Designing a minibinder against a Nocardia DUF3168 protein

An exposed phenylalanine sits on a strand of the target, a DUF3168 domain-containing protein from Nocardia, with a tryptophan beside it and two basic residues nearby. The binder is a helical protein of 93 residues. Every structure and outcome here is a computer prediction, not a measurement.

Target sequence: MVELVVFPDAESIVVSYLSAQLAVRGDKALVTRVIPDSPPSRMVRVKGFWGSDRGLVLASRLITVQCADVTPSGAADLAELCFAILRAARHDPTVPAIQGVDSVDAVTLDRSALRLPEPTPARPNYQFTVSLTLRGKPR

Starting binder: HVLEDFVKKMKEAIDKGDKKEIIKVAVNVLKDNPDDEEIKEAMKKLVDKMLKKFSKMTVLVILAQINFYLSNYREGVFDDFMKELAEKVEKYN

The two are predicted to dock like this:
Amino acid sequence: MVELVVFPDAESIVVSYLSAQLAVRGDKALVTRVIPDSPPSRMVRVKGFWGSDRGLVLASRLITVQCADVTPSGAADLAELCFAILRAARHDPTVPAIQGVDSVDAVTLDRSALRLPEPTPARPNYQFTVSLTLRGKPR
Amino acid sequence: HVLEDFVKKMKEAIDKGDKKEIIKVAVNVLKDNPDDEEIKEAMKKLVDKMLKKFSKMTVLVILAQINFYLSNYREGVFDDFMKELAEKVEKYN
């Protein structure tokens, strides 16, 4: 018997999760997939990358998270916070699990946020990449 | 001239293992030459060179970061090309 397996949208999952966890912590950063026309000074952008479906019920997806603020230290602090939030989901009982995600692995070039040139910049930014192992749902 | 310089800078960056330079050079050349098939073909061959130097996961992360920065300049324009590169990496033995 062949089961159809549908994987959740990794970008949507990360946007929703980071938005909720930043809001709980009183952080006003906007979390988005698409840079708005009038972007706020403190912002988190999430972008997915194509991965492969491995096995019958698991898939890997890469997610890049870019954190911007008015100062380099503000951007770096936001990046470290977002990274910690994503990494803590399985280890800290005060942090809720990410639905549909079995694990989050750090795959960025350094474990800390990196400062890279801004393609269309006015603001300091740091970014990191994680690998999400997604669990598919039978349909 | 652009092609020759691109390939030279990329080979140097790959040989040094300088992942940030690889990302920077690739983004700068691709964003300015979105329709240049020779540059795209060279990029495919450079991915083969990256796979000899780095693990598949490291190459995928490099490509993910290139894709991230390209989407900031030209949303959607490189999607098919970057997907092709990702598939090439996934199939590498």

At the start, binder helix 4 lies across the target's strands, with Leu63, Ala64 and Asn67 against that phenylalanine, Phe49. Helix 5 meets target Phe49, Trp50 and Ser52, while helix 2 reaches target loop residues Leu109 and Leu114. Each mutant is made from, and compared with, the best binder so far, called the baseline.

The first mutant, L63I+Y73M+K83W, is about level with the baseline by the score. Binder Ile63 still meets target Phe49, Trp83 replaces lysine against Trp50, and position 73 moves from Pro119 to Pro117. Contacts from binder Met57 and Asp79 disappear. The new hydrophobic side chains seem mostly to replace existing packing, and none is kept.

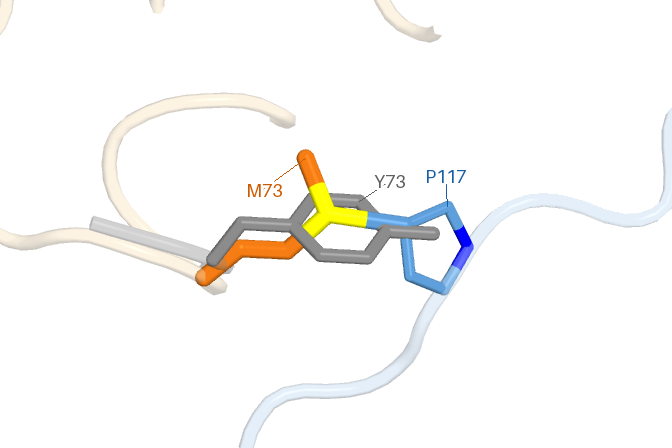
Y73M near target Pro117, with the old binder overlaid on the new pose, the old side chain gray, the new one orange and the target blue. Throughout, dashed lines are the polar contacts of just the one model drawn; the discussion ignores those that don't recur across predictions.

M57E+S71D also leaves the score essentially unchanged. On helix 4, Asp71 turns serine's hydrogen bond to target Arg45 into salt bridges with Arg45 and Lys47, while Glu57 gives up methionine's packing against target Val107. Better charge pairing may offset lost hydrophobic contact. The baseline stays.

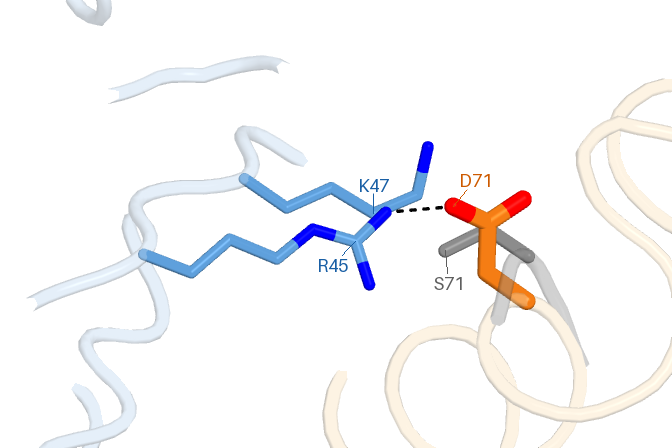
S71D with target Arg45 and Lys47.

A64I+Y69I is far inferior by the score and is dropped. In the baseline, Ala64 nestles against target Phe49 and Leu62, and Tyr69 rests on target Leu116. The mutant cannot be placed reliably, so its contacts are unknown. Branched isoleucine may not fit where alanine does, though either substitution could be responsible.

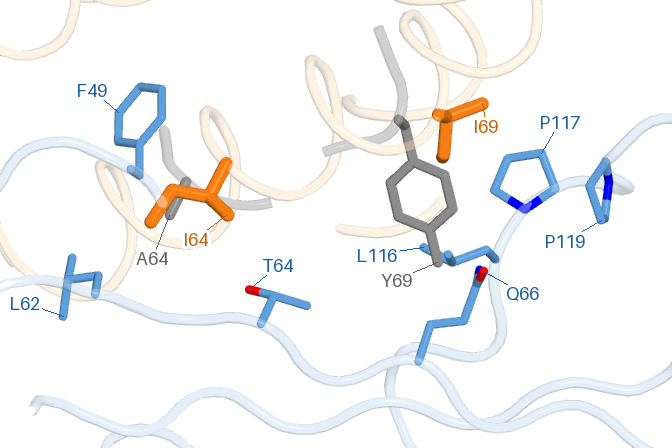
A64I and Y69I with target residues including Phe49, Leu62 and Leu116.

K19F makes no appreciable difference to the score. On helix 2, phenylalanine lies against target Leu109 just as lysine does. Lysine's hydrocarbon stem may already supply what this leucine can use, and Lys19 remains.

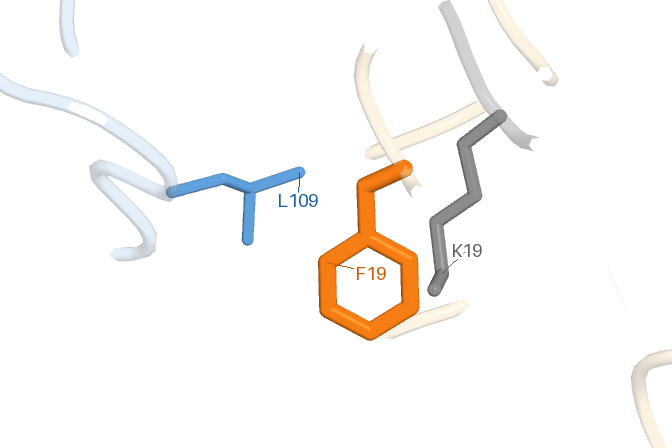
K19F beside target Leu109.

By the score, A64I+D79L is far inferior. It replaces both the alanine facing target Phe49 and Leu62 and the helix 5 aspartate touching Trp50, and again no dependable pose emerges. Two rejected mutants now share Ile64, which suggests crowding there, although neither isolates it.

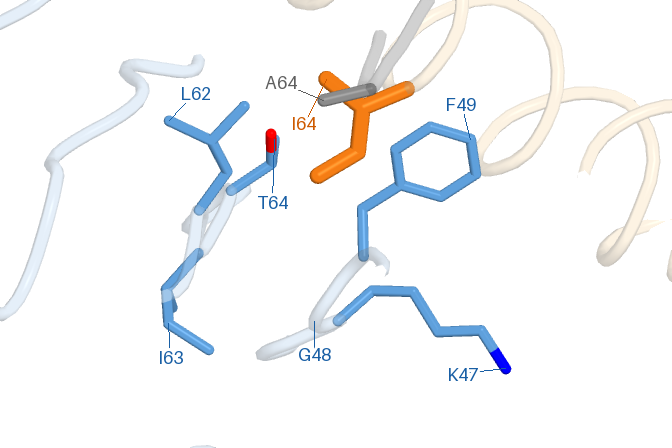
A64I with target residues including Phe49, Leu62 and Thr64.

Y69Q+Y73H roughly ties with the baseline and is not retained. Gln69 exchanges packing on target Leu116 for a hydrogen bond to Gln127, and His73 loses tyrosine's contact with target Pro119. The binder shifts, moving its Val61 from target Val107 to Thr129. The new polar contact may compensate for the lost aromatic packing.

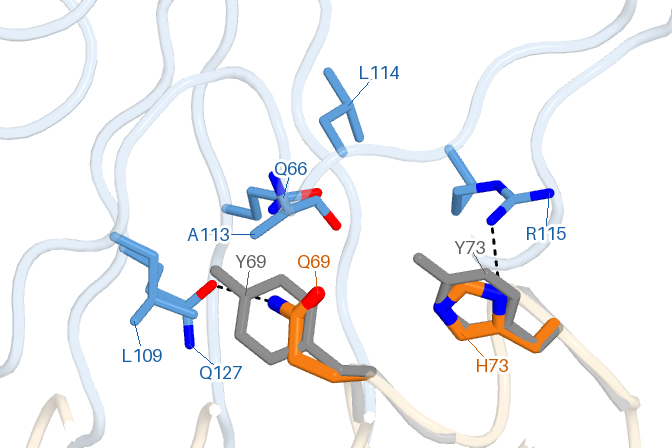
Y69Q and Y73H near target Leu114 and Gln127, with the old binder overlaid on the new pose.

L60D proves inferior by the score. Leu60 on helix 4 only grazes target Phe49 and Leu62, whereas aspartate hydrogen-bonds to Ser52. The pose moves, and the binder loses packing from Lys20 to Leu114, Met57 to Val107 and Ala64 to Leu62. A charge beside this hydrophobic patch probably costs more than the bond returns, so leucine stays.

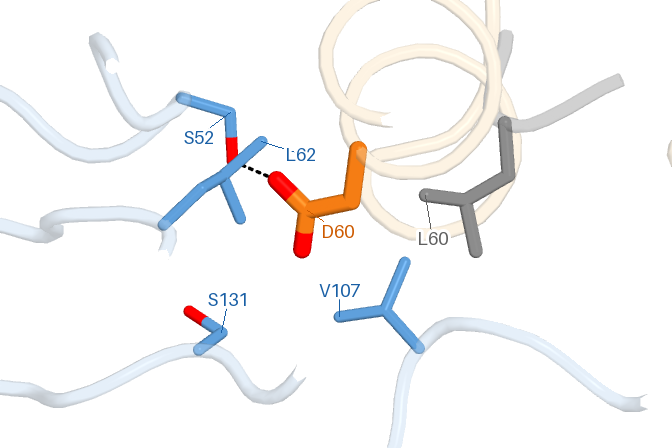
L60D with target Ser52, Leu62, Val107 and Ser131, the old binder overlaid on the new pose.

N67Y is superior by the score and becomes the baseline. Asn67 on helix 4 touches only target Phe49, but tyrosine spans Lys47, Phe49 and Trp50. A broad ring suits these aromatic residues and the lysine's stem, and the added packing apparently outweighs the lost hydrogen bond from binder Ser71 to target Arg45.

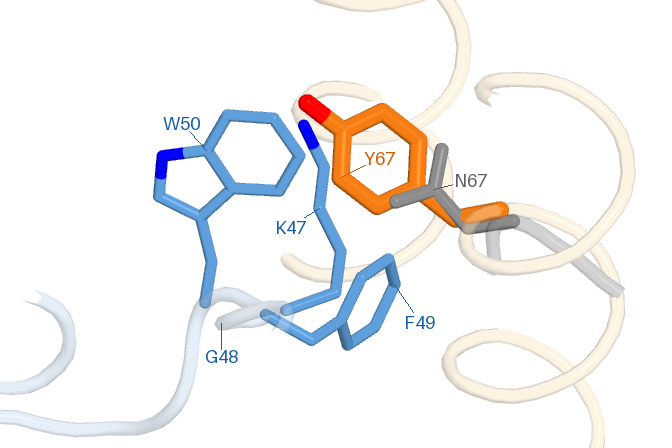
N67Y with target Lys47, Gly48, Phe49 and Trp50.

With A64R+D79S, the design is far inferior by the score, and the baseline holds. Arg64 still meets target Phe49 and Leu62, while Ser79 loses a marginal contact with Trp50. Binder Leu63 comes away from Phe49, and Glu90 from Ser52. A long, charged side chain plausibly disturbs the close fit at position 64, consistent with both isoleucine mutants, though Ser79 may contribute.

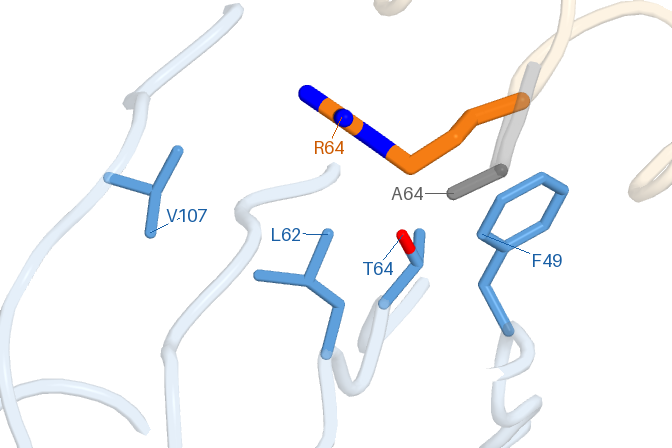
A64R among target Phe49, Leu62, Thr64 and Val107.

K24F+Y69H scores about the same as the baseline. On helix 2, Phe24 settles against target Leu114, Arg115 and Leu116, which lysine only brushes. His69 keeps contact with Leu114 but loses Leu116 and the hydrogen bond to target Gln127 that Tyr69 makes in this baseline. Gain and loss may cancel, and neither substitution is kept.

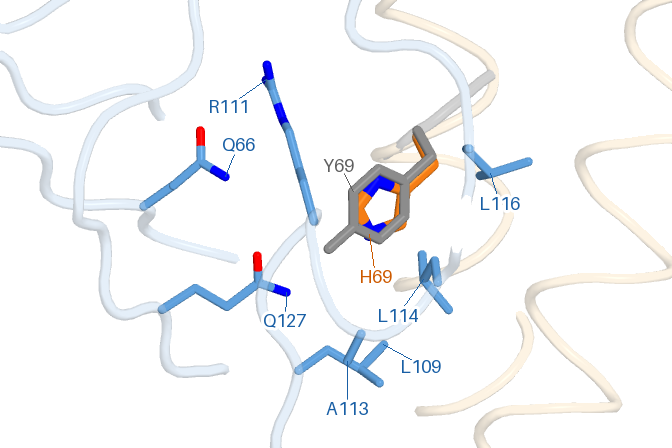
Y69H with target residues including Leu114, Leu116 and Gln127.

Q65N+E90D comes out superior by the score, and both substitutions carry forward. Each shortens a side chain by one methylene while preserving its chemistry. Asn65 on helix 4 keeps the hydrogen bond to target Gln127 but not to Thr129, and Asp90 on helix 5 stays against target Ser52 but leaves Gly51. These contacts do not explain the gain, although shorter side chains may lose less freedom on binding.

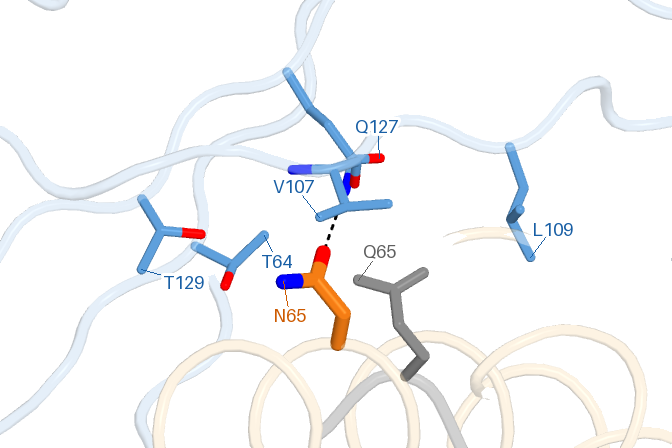
Q65N with target residues including Gln127 and Thr129.

N65Q+A86G+D90E is far inferior by the score and is discarded. Gln65 regains its hydrogen bond to target Thr129, and Glu90 bonds to the backbone of target Ser52, but Gly86 on helix 5 hardly reaches Phe49, where alanine packs. The two reversions undo the previous gain. Glycine probably adds to the loss, since it removes a contacting methyl group and tends to destabilize helices.

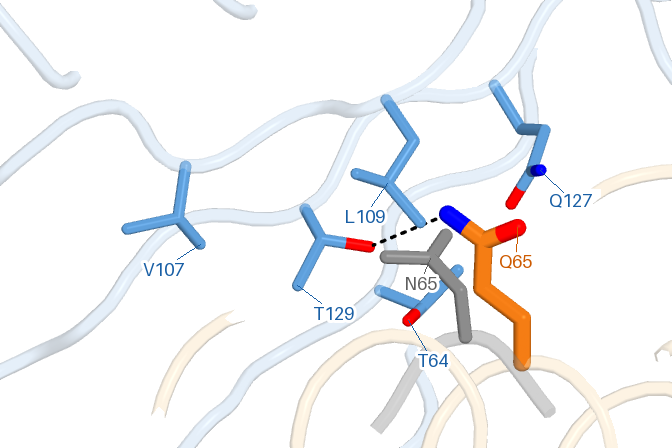
N65Q with target residues including Gln127 and Thr129.

The score rates K19T+N28L+R74S superior, making it the new baseline. None of the replaced residues has a stable target contact in the preceding design. On helix 2, Thr19 now meets target Leu109, and Leu28 lies against Leu116 and Pro117, while Ser74 in a binder loop makes no lasting contact. Extra nonpolar coverage of the target loop is a likely cause, but no single substitution can take the credit.

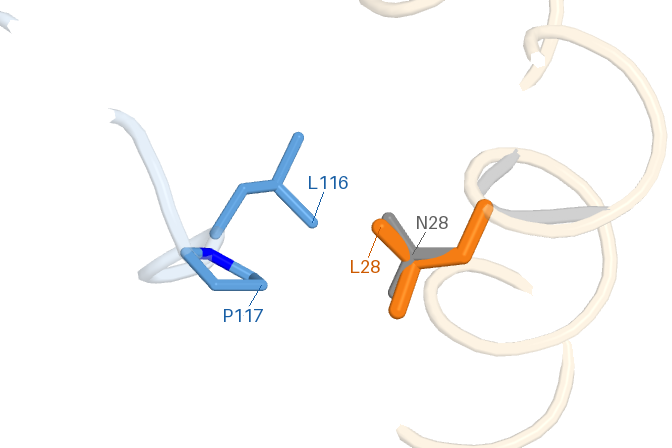
N28L with target Leu116 and Pro117, the old binder overlaid on the new pose.

L63I, now on its own, is inferior by the score and is not adopted. Both isomers touch target Phe49, but with isoleucine, binder Met82 loses its contact with that ring. Branching near the backbone may upset the shared packing of helices 4 and 5. In the first mutant, the accompanying substitutions or the different baseline may mask this cost.

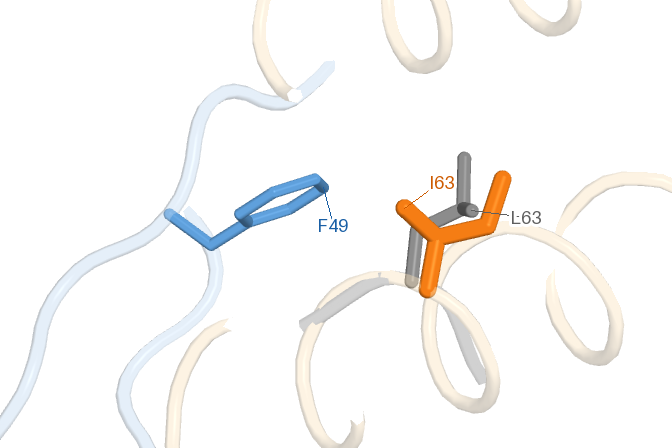
L63I beside target Phe49.

For I23R+L63M, the result is far inferior by the score, and the baseline stands. Met63 preserves contact with target Phe49, but Arg23 on helix 2 abandons isoleucine's packing against target Leu114. Binder Tyr69 also loses its packing on Leu114 and its hydrogen bond to that residue's backbone. Placing a charge at this hydrophobic contact seems the likelier problem, though methionine is not cleared.

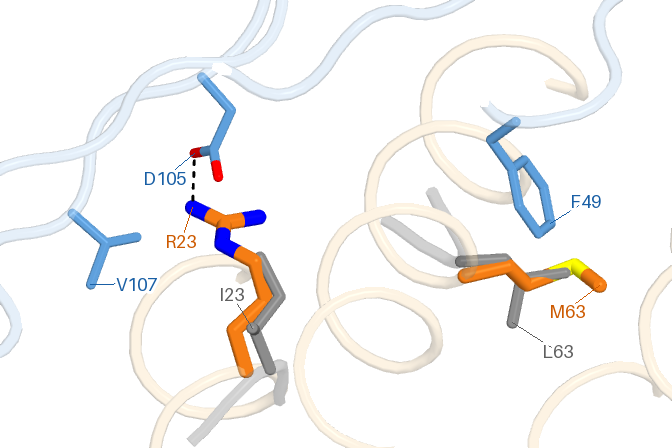
I23R and L63M with target Phe49, Asp105 and Val107, the old binder overlaid on the new pose.

Y67L is inferior to the baseline by the score. Leucine still touches target Phe49 and Trp50 but misses Lys47. Although binder Leu60 gains contacts with Trp50, Leu63 loses Phe49, Ala64 loses Leu62 and Ser71 loses Lys47. Since tyrosine outperforms both asparagine and leucine, its reach and flat ring appear to matter beyond simple hydrophobicity, and it stays.

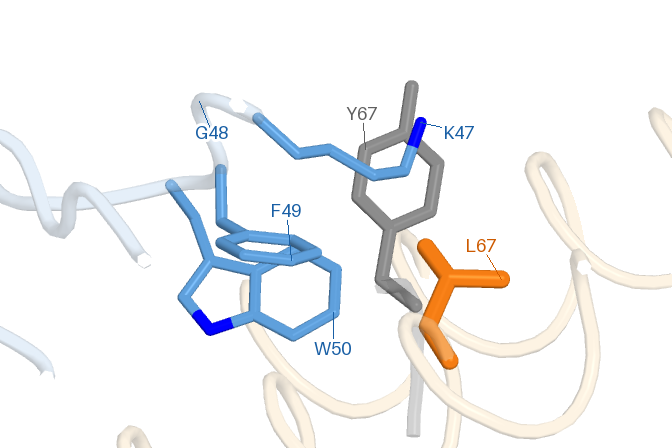
Y67L with target Lys47, Gly48, Phe49 and Trp50.

The best design overall carries K19T+N28L+Q65N+N67Y+R74S+E90D. It is far superior to the start by the score, and its interface is predicted with confidence.

Final binder: HVLEDFVKKMKEAIDKGDTKEIIKVAVLVLKDNPDDEEIKEAMKKLVDKMLKKFSKMTVLVILANIYFYLSNYSEGVFDDFMKELAEKVDKYN

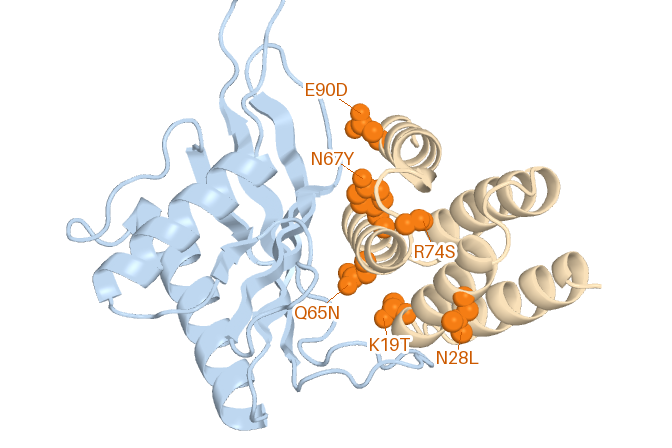
The final complex, with the target pale blue, the binder pale orange and side chains that differ from the start as orange spheres.

Against this target, the predictions favor a close hydrophobic fit around Phe49, built from binder Leu63, Ala64, Tyr67, Met82 and Ala86. They prefer a small side chain at 64, leucine over isoleucine at 63, probably alanine over glycine at 86, and an aromatic ring at 67 that also reaches target Lys47 and Trp50. Along the target loop from Leu109 to Pro117, they favor nonpolar contact from binder Thr19, Ile23, Leu28 and Tyr69.

Short polar residues at binder positions 65 and 90 are favored as a pair, hydrogen-bonding to target Gln127 and Ser52. Binder Phe68, Asn72 and Glu75 engage the basic patch of Arg45 and Lys47, though no mutant tests them. The predictions argue against bulk at 64 and against charge beside hydrophobic surfaces, as at 60 and probably 23. They show no reward for a new hydrogen bond or salt bridge that comes at the expense of existing packing.